# Substitutions in an antibody Fv modelled against acetolactate synthase

The target was an acetolactate synthase sequence from Alphaproteobacteria, possibly a single domain of the protein. Its binding site combined a helical stretch with neighboring strands and loops, and mixed acidic, basic and hydrophobic side chains.

Target sequence: MTRNTPSLEHIRIEFACEEGALRRTLGVIEARGFSVRSMQMGSDGDRAVMTLALAPMDPSRRIDTLLRQLDRVYAVENAIHLSNDTRVAEVVHVANG

Starting antibody Fv: VH: EVKLVESEGGLVQPGSSMKFSCTASGFTFSTQDMAWVRQVPGKGLEWVANISDDGSKKDYLDSLKSRFIISRDNAKNILYLQMSSLKSEDTATYYCARIKGGTKSLYWGQGTTLTVSS VL: DIVMTQSQKFMSTSVGDRVSVTCKASQNIGDKVAWYQQKPGQSPKALIYSASYRASGVPDRFTGSGSGTDFTLTINNVQSEDLAYFCQQDKNSRFTFGGGTKLEIK

This is the structural model for those sequences.
Amino acid sequence: MTRNTPSLEHIRIEFACEEGALRRTLGVIEARGFSVRSMQMGSDGDRAVMTLALAPMDPSRRIDTLLRQLDRVYAVENAIHLSNDTRVAEVVHVANG
Amino acid sequence: EVKLVESEGGLVQPGSSMKFSCTASGFTFSTQDMAWVRQVPGKGLEWVANISDDGSKKDYLDSLKSRFIISRDNAKNILYLQMSSLKSEDTATYYCARIKGGTKSLYWGQGTTLTVSS
Amino acid sequence: DIVMTQSQKFMSTSVGDRVSVTCKASQNIGDKVAWYQQKPGQSPKALIYSASYRASGVPDRFTGSGSGTDFTLTINNVQSEDLAYFCQQDKNSRFTFGGGTKLEIK
Repeated sequence: MTRNTPSLEHIRIEFACEEGALRRTLGVIEARGFSVRSMQMGSDGDRAVMTLALAPMDPSRRIDTLLRQLDRVYAVENAIHLSNDTRVAEVVHVANG
Repeated sequence: EVKLVESEGGLVQPGSSMKFSCTASGFTFSTQDMAWVRQVPGKGLEWVANISDDGSKKDYLDSLKSRFIISRDNAKNILYLQMSSLKSEDTATYYCARIKGGTKSLYWGQGTTLTVSS
Repeated sequence: DIVMTQSQKFMSTSVGDRVSVTCKASQNIGDKVAWYQQKPGQSPKALIYSASYRASGVPDRFTGSGSGTDFTLTINNVQSEDLAYFCQQDKNSRFTFGGGTKLEIK
């Protein structure tokens, strides 16, 4: 069962704090068939950075499609897929070095 | 932070070829359409070319399409502009640009200067 | 081939003034205009997209207005660093730009 459960996808979204920007951004995520499992956001009043852990609702959901749709939101300046493989590679590199 | 850094420019003679690269960081390059825009001294800004996120669609300013080739390497996060048969009117500052989805507005690189002179 | 025209190449002004920079499109482009600021030796920076929406980090002294063919960037409280402004049509992917308007600060 757990081997058929998709692993979480982590993304970071940088956006302008305009009226409705947060709602539209979250709306795109859900409309593209991703469930938000955790979310952290920091804001300085003008700009926000939001980090999310997402679970696809079925195997057909693709993170790169979500990123393209997030970029179409006017307030979204940047949407980045965060890779767990980079953290594993960094640990191995440091240990061997 | 979104960052676009063009390769070093130079002074070349008419008829020469040159290739610019643009190294992208701080965004997911492979999902973004990209462009080259140049700023001609005294004349302002002129769109050169754009390329789709997967590289499958390219478009050029009509006067340049026989001499200029846009390409990208999504594994290395590099955008390219190959320029051949250069003329003095190609003298300009060349900007790599990220095309914002939806609005088509541009995030601009640092710029790199090409001078074509005998 | 949508032509974007900024009829004034230079405008004289003083720090603290209010200035309006205009841009005219050769055909109806709805709200598909972006505005850029360029300081000497620097690349253009986005100010306005979709005719009236400020880009992130842009002060509220910059406002955009217009639709169709006539567009205006209004700059309140002009600063000594406010130098050149360009409009861009984004109706299609074959971008065209206005010729630019340079503020001459007295």

Residues were numbered sequentially along each chain, not by an antibody convention; binder residues are marked heavy or light. All structures and binding changes here came from a computational model, and none was measured. Each step altered the working design, the best one so far, and was compared with it.

## Step 1: heavy R98E + heavy Y107E

Both substitutions lay in CDR-H3. Heavy Arg98 formed a salt bridge with target Asp71 and a hydrogen bond to the backbone of target Glu77, which heavy Tyr107 only grazed.

The variant came out behind in the prediction and was dropped. The model could not place it reliably. Two new carboxylates near an acidic patch probably brought repulsion, though their separate effects were unknown.

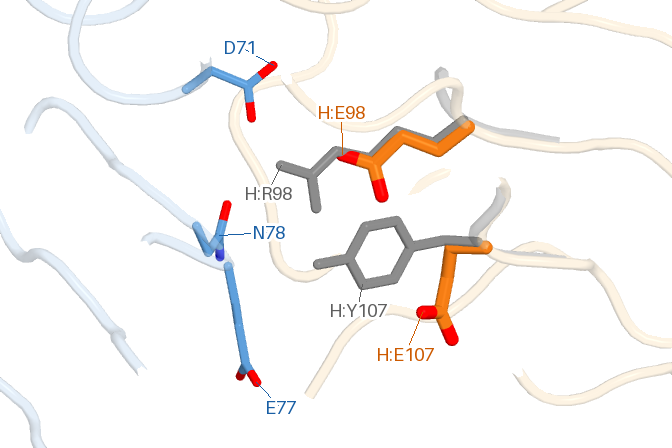
Heavy R98E + Y107E laid onto the earlier pose near target Asp71, Glu77 and Asn78, with old side chains gray, new ones orange and target residues blue. Only one of the repeated predictions is pictured each time, with dashes for its possible hydrogen bonds; a bond that most other predictions lack is treated as absent in the text.

## Step 2: heavy G101R + heavy Y107D

Heavy Gly101, in CDR-H3, hydrogen-bonded through its backbone to target Asp71. Heavy Tyr107 had its faint contact with target Glu77.

Predicted affinity fell, so the starting design stayed. No dependable pose emerged. The arginine may have crowded the target helix, or the aspartate may have repelled Glu77.

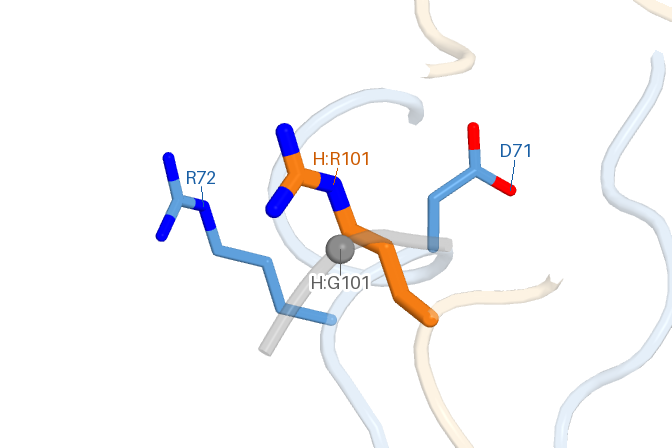
Heavy G101R beside target Asp71 and Arg72.

## Step 3: heavy S30R

Heavy Ser30, in CDR-H1, barely reached target Arg68.

With arginine there, the antibody was far more likely to bind, by the model, and this became the working design. Heavy Arg30 lay against target Asp64, formed a salt bridge with it and hydrogen-bonded to target His81. The long, positive side chain apparently reached partners that serine could not.

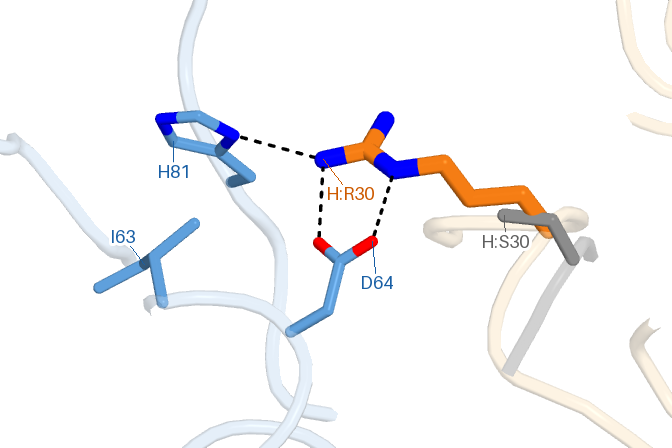
Heavy S30R with target Ile63, Asp64 and His81.

## Step 4: heavy G101L

This substitution gave heavy Gly101, whose backbone bonded to target Asp71, a branched hydrophobic side chain.

It was expected to hurt badly and was discarded. The binding geometry became uncertain, perhaps because a bulky nonpolar group suited this charged face of the helix poorly.

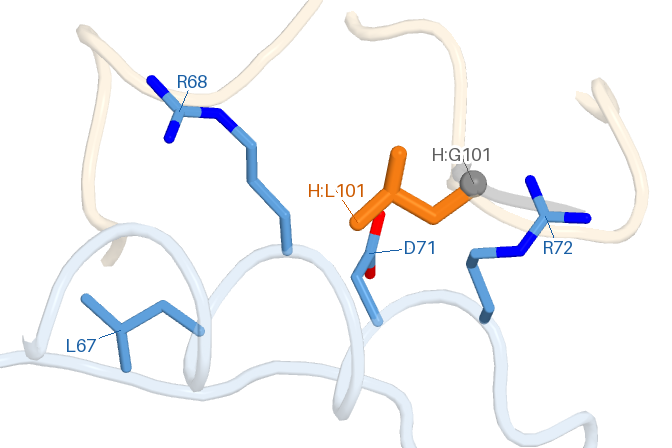
Heavy G101L laid onto the earlier pose, with target Leu67, Arg68, Asp71 and Arg72.

## Step 5: heavy R98L + light S56D

Heavy Arg98 engaged target Asp71 and the Glu77 backbone. Light Ser56, in CDR-L2, rested against that same glutamate and hydrogen-bonded to it.

Predicted affinity dropped sharply, and neither substitution was kept. The model found no convincing arrangement. Leucine could not form the salt bridge, and aspartate would have put like charges together; either could have been responsible.

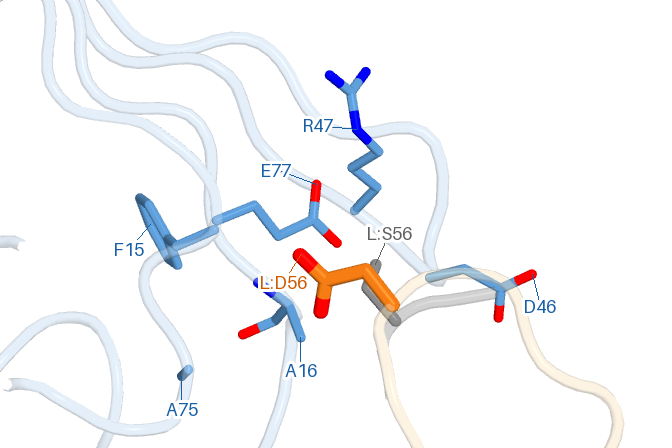
Light S56D laid onto the earlier pose near target Asp46, Arg47 and Glu77.

## Step 6: heavy Q32K + heavy K100Y

Heavy Gln32, in CDR-H1, brushed target Asp71. Heavy Lys100, in CDR-H3, formed a salt bridge with Asp71 and hydrogen bonds to the backbones of target Asp71, Val73 and Val76.

The pair came out far behind in the prediction and was set aside, with no trustworthy pose. A lysine ammonium group can serve several backbone carbonyls at once, which tyrosine cannot. That loss was a plausible cause, although it was not tested alone.

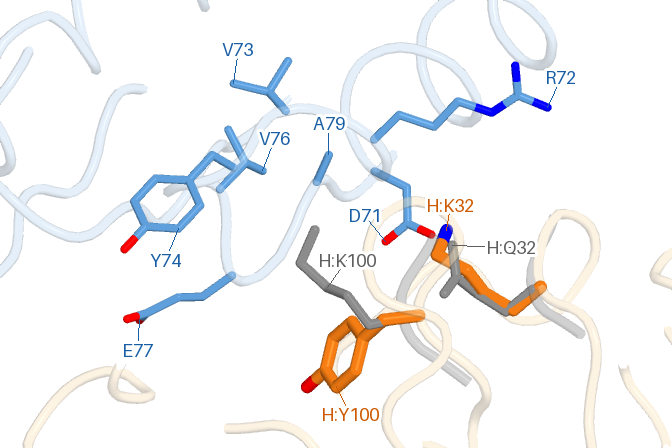
Heavy Q32K + K100Y near target Asp71, Val73 and Val76.

## Step 7: heavy Q32I + light Y53R

Heavy Gln32 had only its marginal contact with target Asp71, and light Tyr53, in CDR-L2, had no consistent partner.

Predicted affinity rose, and both substitutions entered the working design. Heavy Ile32 still only skimmed Asp71, while light Arg53 packed against target Tyr74. Heavy Thr31 gained contact with target Leu67, and heavy Lys100 lost its salt bridge. The added packing may have explained the gain, but neither substitution could be credited alone.

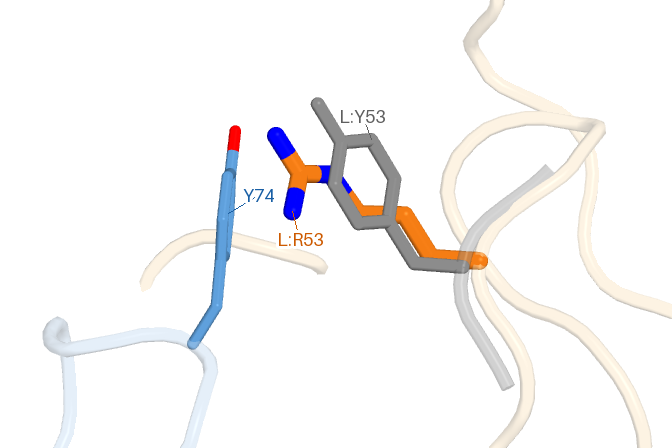
Light Y53R beside target Tyr74.

## Step 8: heavy G101P

Proline replaced heavy Gly101, which still made its backbone hydrogen bond to target Asp71.

By the model, binding became much less likely, so glycine stayed. Heavy Pro101 packed against target Asp71 and Arg72, but the hydrogen bond disappeared, as did the contact between heavy Thr31 and target Leu67. Proline lacks a backbone NH and restricts loop shape, and the new packing apparently did not compensate.

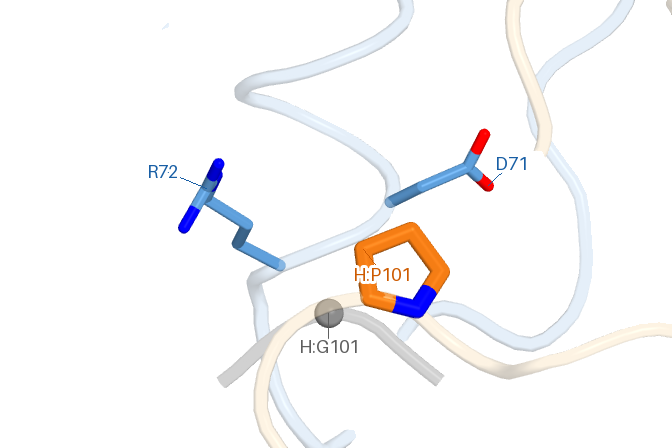
Heavy G101P against target Asp71 and Arg72.

## Step 9: light S56T

Light Ser56 sat against target Glu77 and hydrogen-bonded to it.

Predicted affinity was essentially unchanged, and serine was retained. Light Thr56 kept both interactions and also touched target Ala16 and Arg47. The shared hydroxyl probably did the useful work, with the extra methyl adding little.

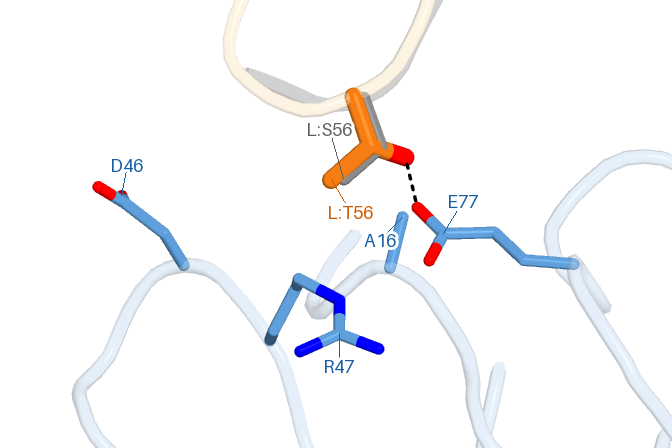
Light S56T among target Ala16, Asp46, Arg47 and Glu77.

## Step 10: heavy T31V + light R53H

Heavy Thr31, in CDR-H1, packed against target Asp64, Leu67 and Arg68, and light Arg53 against target Tyr74.

The variant came out about level in the prediction and was not adopted. Heavy Val31 kept only the Asp64 contact, while light His53 still met Tyr74. Both positions seemed to allow some variation, unless opposing effects cancelled.

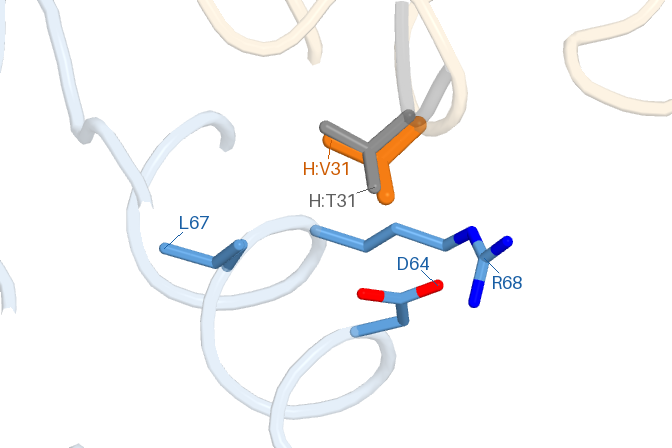
Heavy T31V with target Asp64, Leu67 and Arg68.

## Step 11: heavy R30Y + light Y49M

Heavy Arg30 held target Asp64 and His81. Light Tyr49, a framework residue, packed against target Tyr74 and hydrogen-bonded to its backbone.

Predicted affinity fell steeply, and the working design stood. Heavy Tyr30 made only glancing contact with target Asp64, Arg68 and His81, and light Met49 scarcely met Tyr74. Light Ser50 gained a hydrogen bond to Tyr74, but that apparently could not offset the weakening of two separate patches.

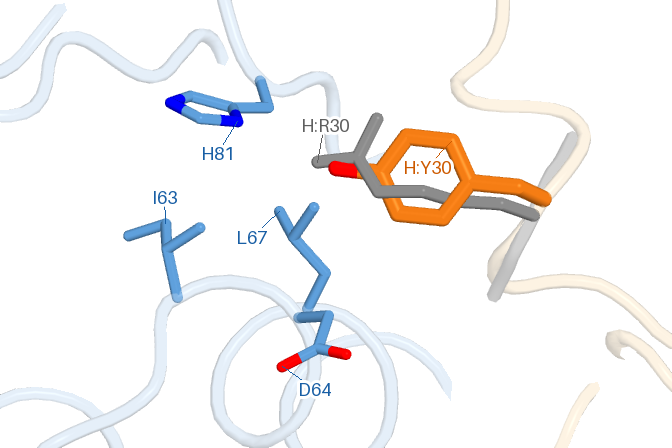
Heavy R30Y near target Ile63, Asp64, Leu67 and His81.

## Step 12: heavy S105Y + light A55L

Neither heavy Ser105, in CDR-H3, nor light Ala55, in CDR-L2, touched the target consistently.

Together the substitutions were expected to help, and both were carried forward. Heavy Tyr105 just reached target Glu77, and light Leu55 grazed target Asp46 and Glu77. Meanwhile, light Ser56 gained packing against target Ala16, Asp46 and Arg47. The benefit may have been indirect, with the larger side chains settling CDR-L2 against the target.

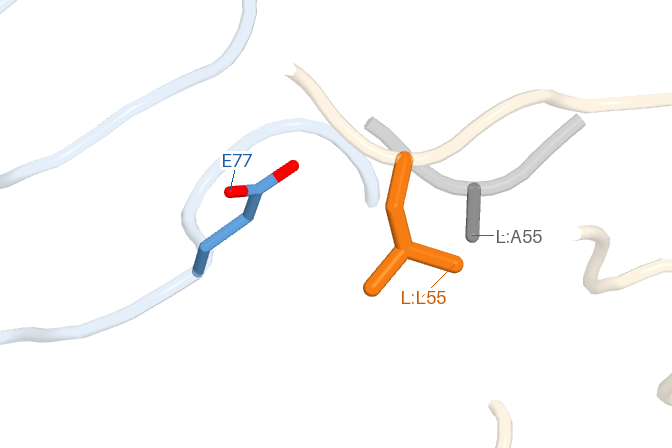
Light A55L near target Glu77.

## Step 13: heavy G101R + light R53W

Heavy Gly101 retained its backbone bond to target Asp71. Light Arg53 packed against target Tyr74 and by now also formed a salt bridge with target Glu18.

This variant finished well behind in the prediction and was rejected. Its placement was unresolved. Heavy Arg101 might have clashed with the helix and its arginines, while tryptophan could not replace the salt bridge; the pairing left both explanations open.

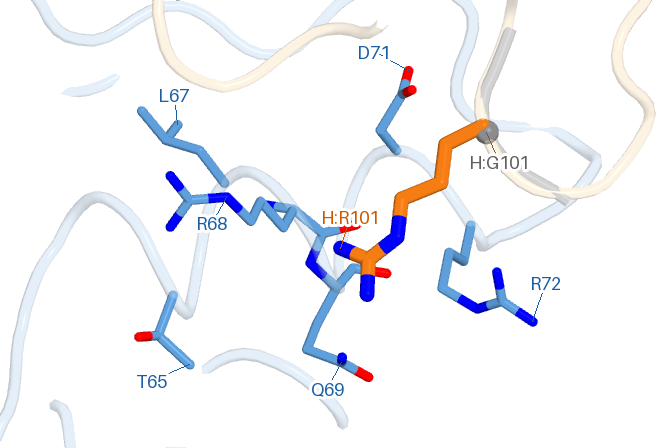
Heavy G101R laid onto the earlier pose, with target Arg68, Asp71 and Arg72.

## Step 14: light L55K

Light Leu55 lay at the fringe of target Asp46 and Glu77.

Lysine made no clear difference to predicted affinity, so leucine remained. Light Lys55 touched the same residues just as lightly and formed no salt bridge. Being near acidic groups was apparently not enough for a positive charge to help.

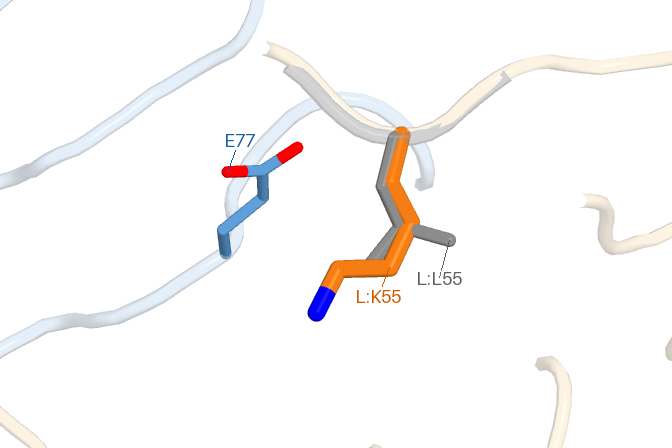
Light L55K near target Glu77.

## Step 15: heavy G101N

Here a small polar side chain was added at heavy Gly101, the backbone partner of target Asp71.

The antibody was about as likely to bind as before, by the model, and glycine was kept. Heavy Asn101 preserved the backbone bond, added a hydrogen bond to the backbone of target Arg68 and packed against target Asp71 and Arg72. Heavy Asp53 also gained packing against Arg68. Unlike leucine or proline, asparagine could apparently offset its bulk with hydrogen bonding.

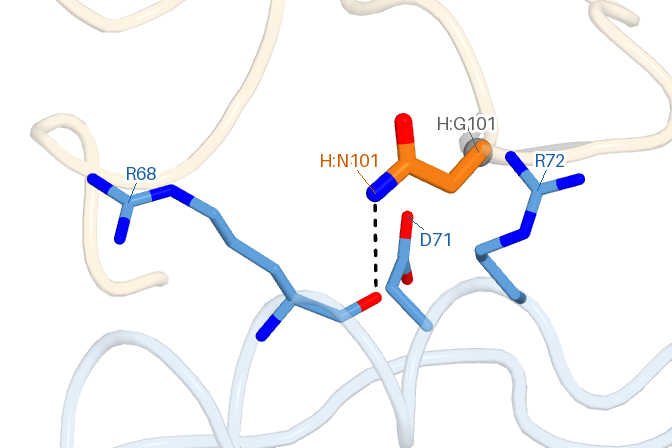
Heavy G101N with target Arg68, Asp71 and Arg72.

## The final design

The best design was the one reached in step 12, carrying heavy S30R + Q32I + S105Y and light Y53R + A55L. It came out far ahead of the start in the prediction, with a confidently modelled interface.

Final sequences: VH: EVKLVESEGGLVQPGSSMKFSCTASGFTFRTIDMAWVRQVPGKGLEWVANISDDGSKKDYLDSLKSRFIISRDNAKNILYLQMSSLKSEDTATYYCARIKGGTKYLYWGQGTTLTVSS VL: DIVMTQSQKFMSTSVGDRVSVTCKASQNIGDKVAWYQQKPGQSPKALIYSASRRLSGVPDRFTGSGSGTDFTLTINNVQSEDLAYFCQQDKNSRFTFGGGTKLEIK

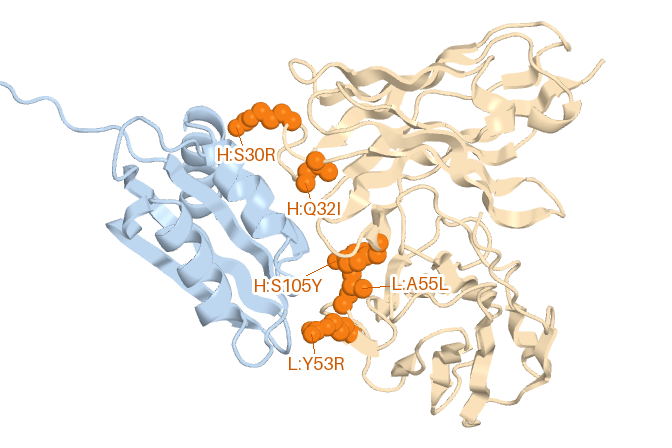
The final complex, with the target pale blue, the binder pale orange and side chains that differ from the start as orange spheres.

## What the predictions favored at this site

The predictions favored positive side chains that reached specific partners. The clearest case was heavy Arg30 at target Asp64 and His81. Heavy Arg98 paired with target Asp71, and heavy Lys100 bonded to the neighboring target backbone, though both were replaced only alongside other substitutions. Heavy Asp53 supplied the opposite charge for target Arg68. Heavy position 101 suited glycine or asparagine, both of which kept the backbone bond to Asp71.

Target Tyr74 was held by heavy Thr103, the aromatic light Tyr49 and light Arg53, which also reached target Glu18. A small hydroxyl side chain at light position 56 suited target Glu77. Larger residues at heavy 105 and light 55 were favored together, with leucine and lysine comparable at the latter.

The predictions argued against leucine or proline at heavy 101. With less certainty, because the substitutions came in pairs, they also disfavored arginine there, new acidic groups near target Asp71 and Glu77, and the loss of heavy Arg98, heavy Lys100 or light Tyr49. Extra contacts alone did not reliably raise predicted affinity.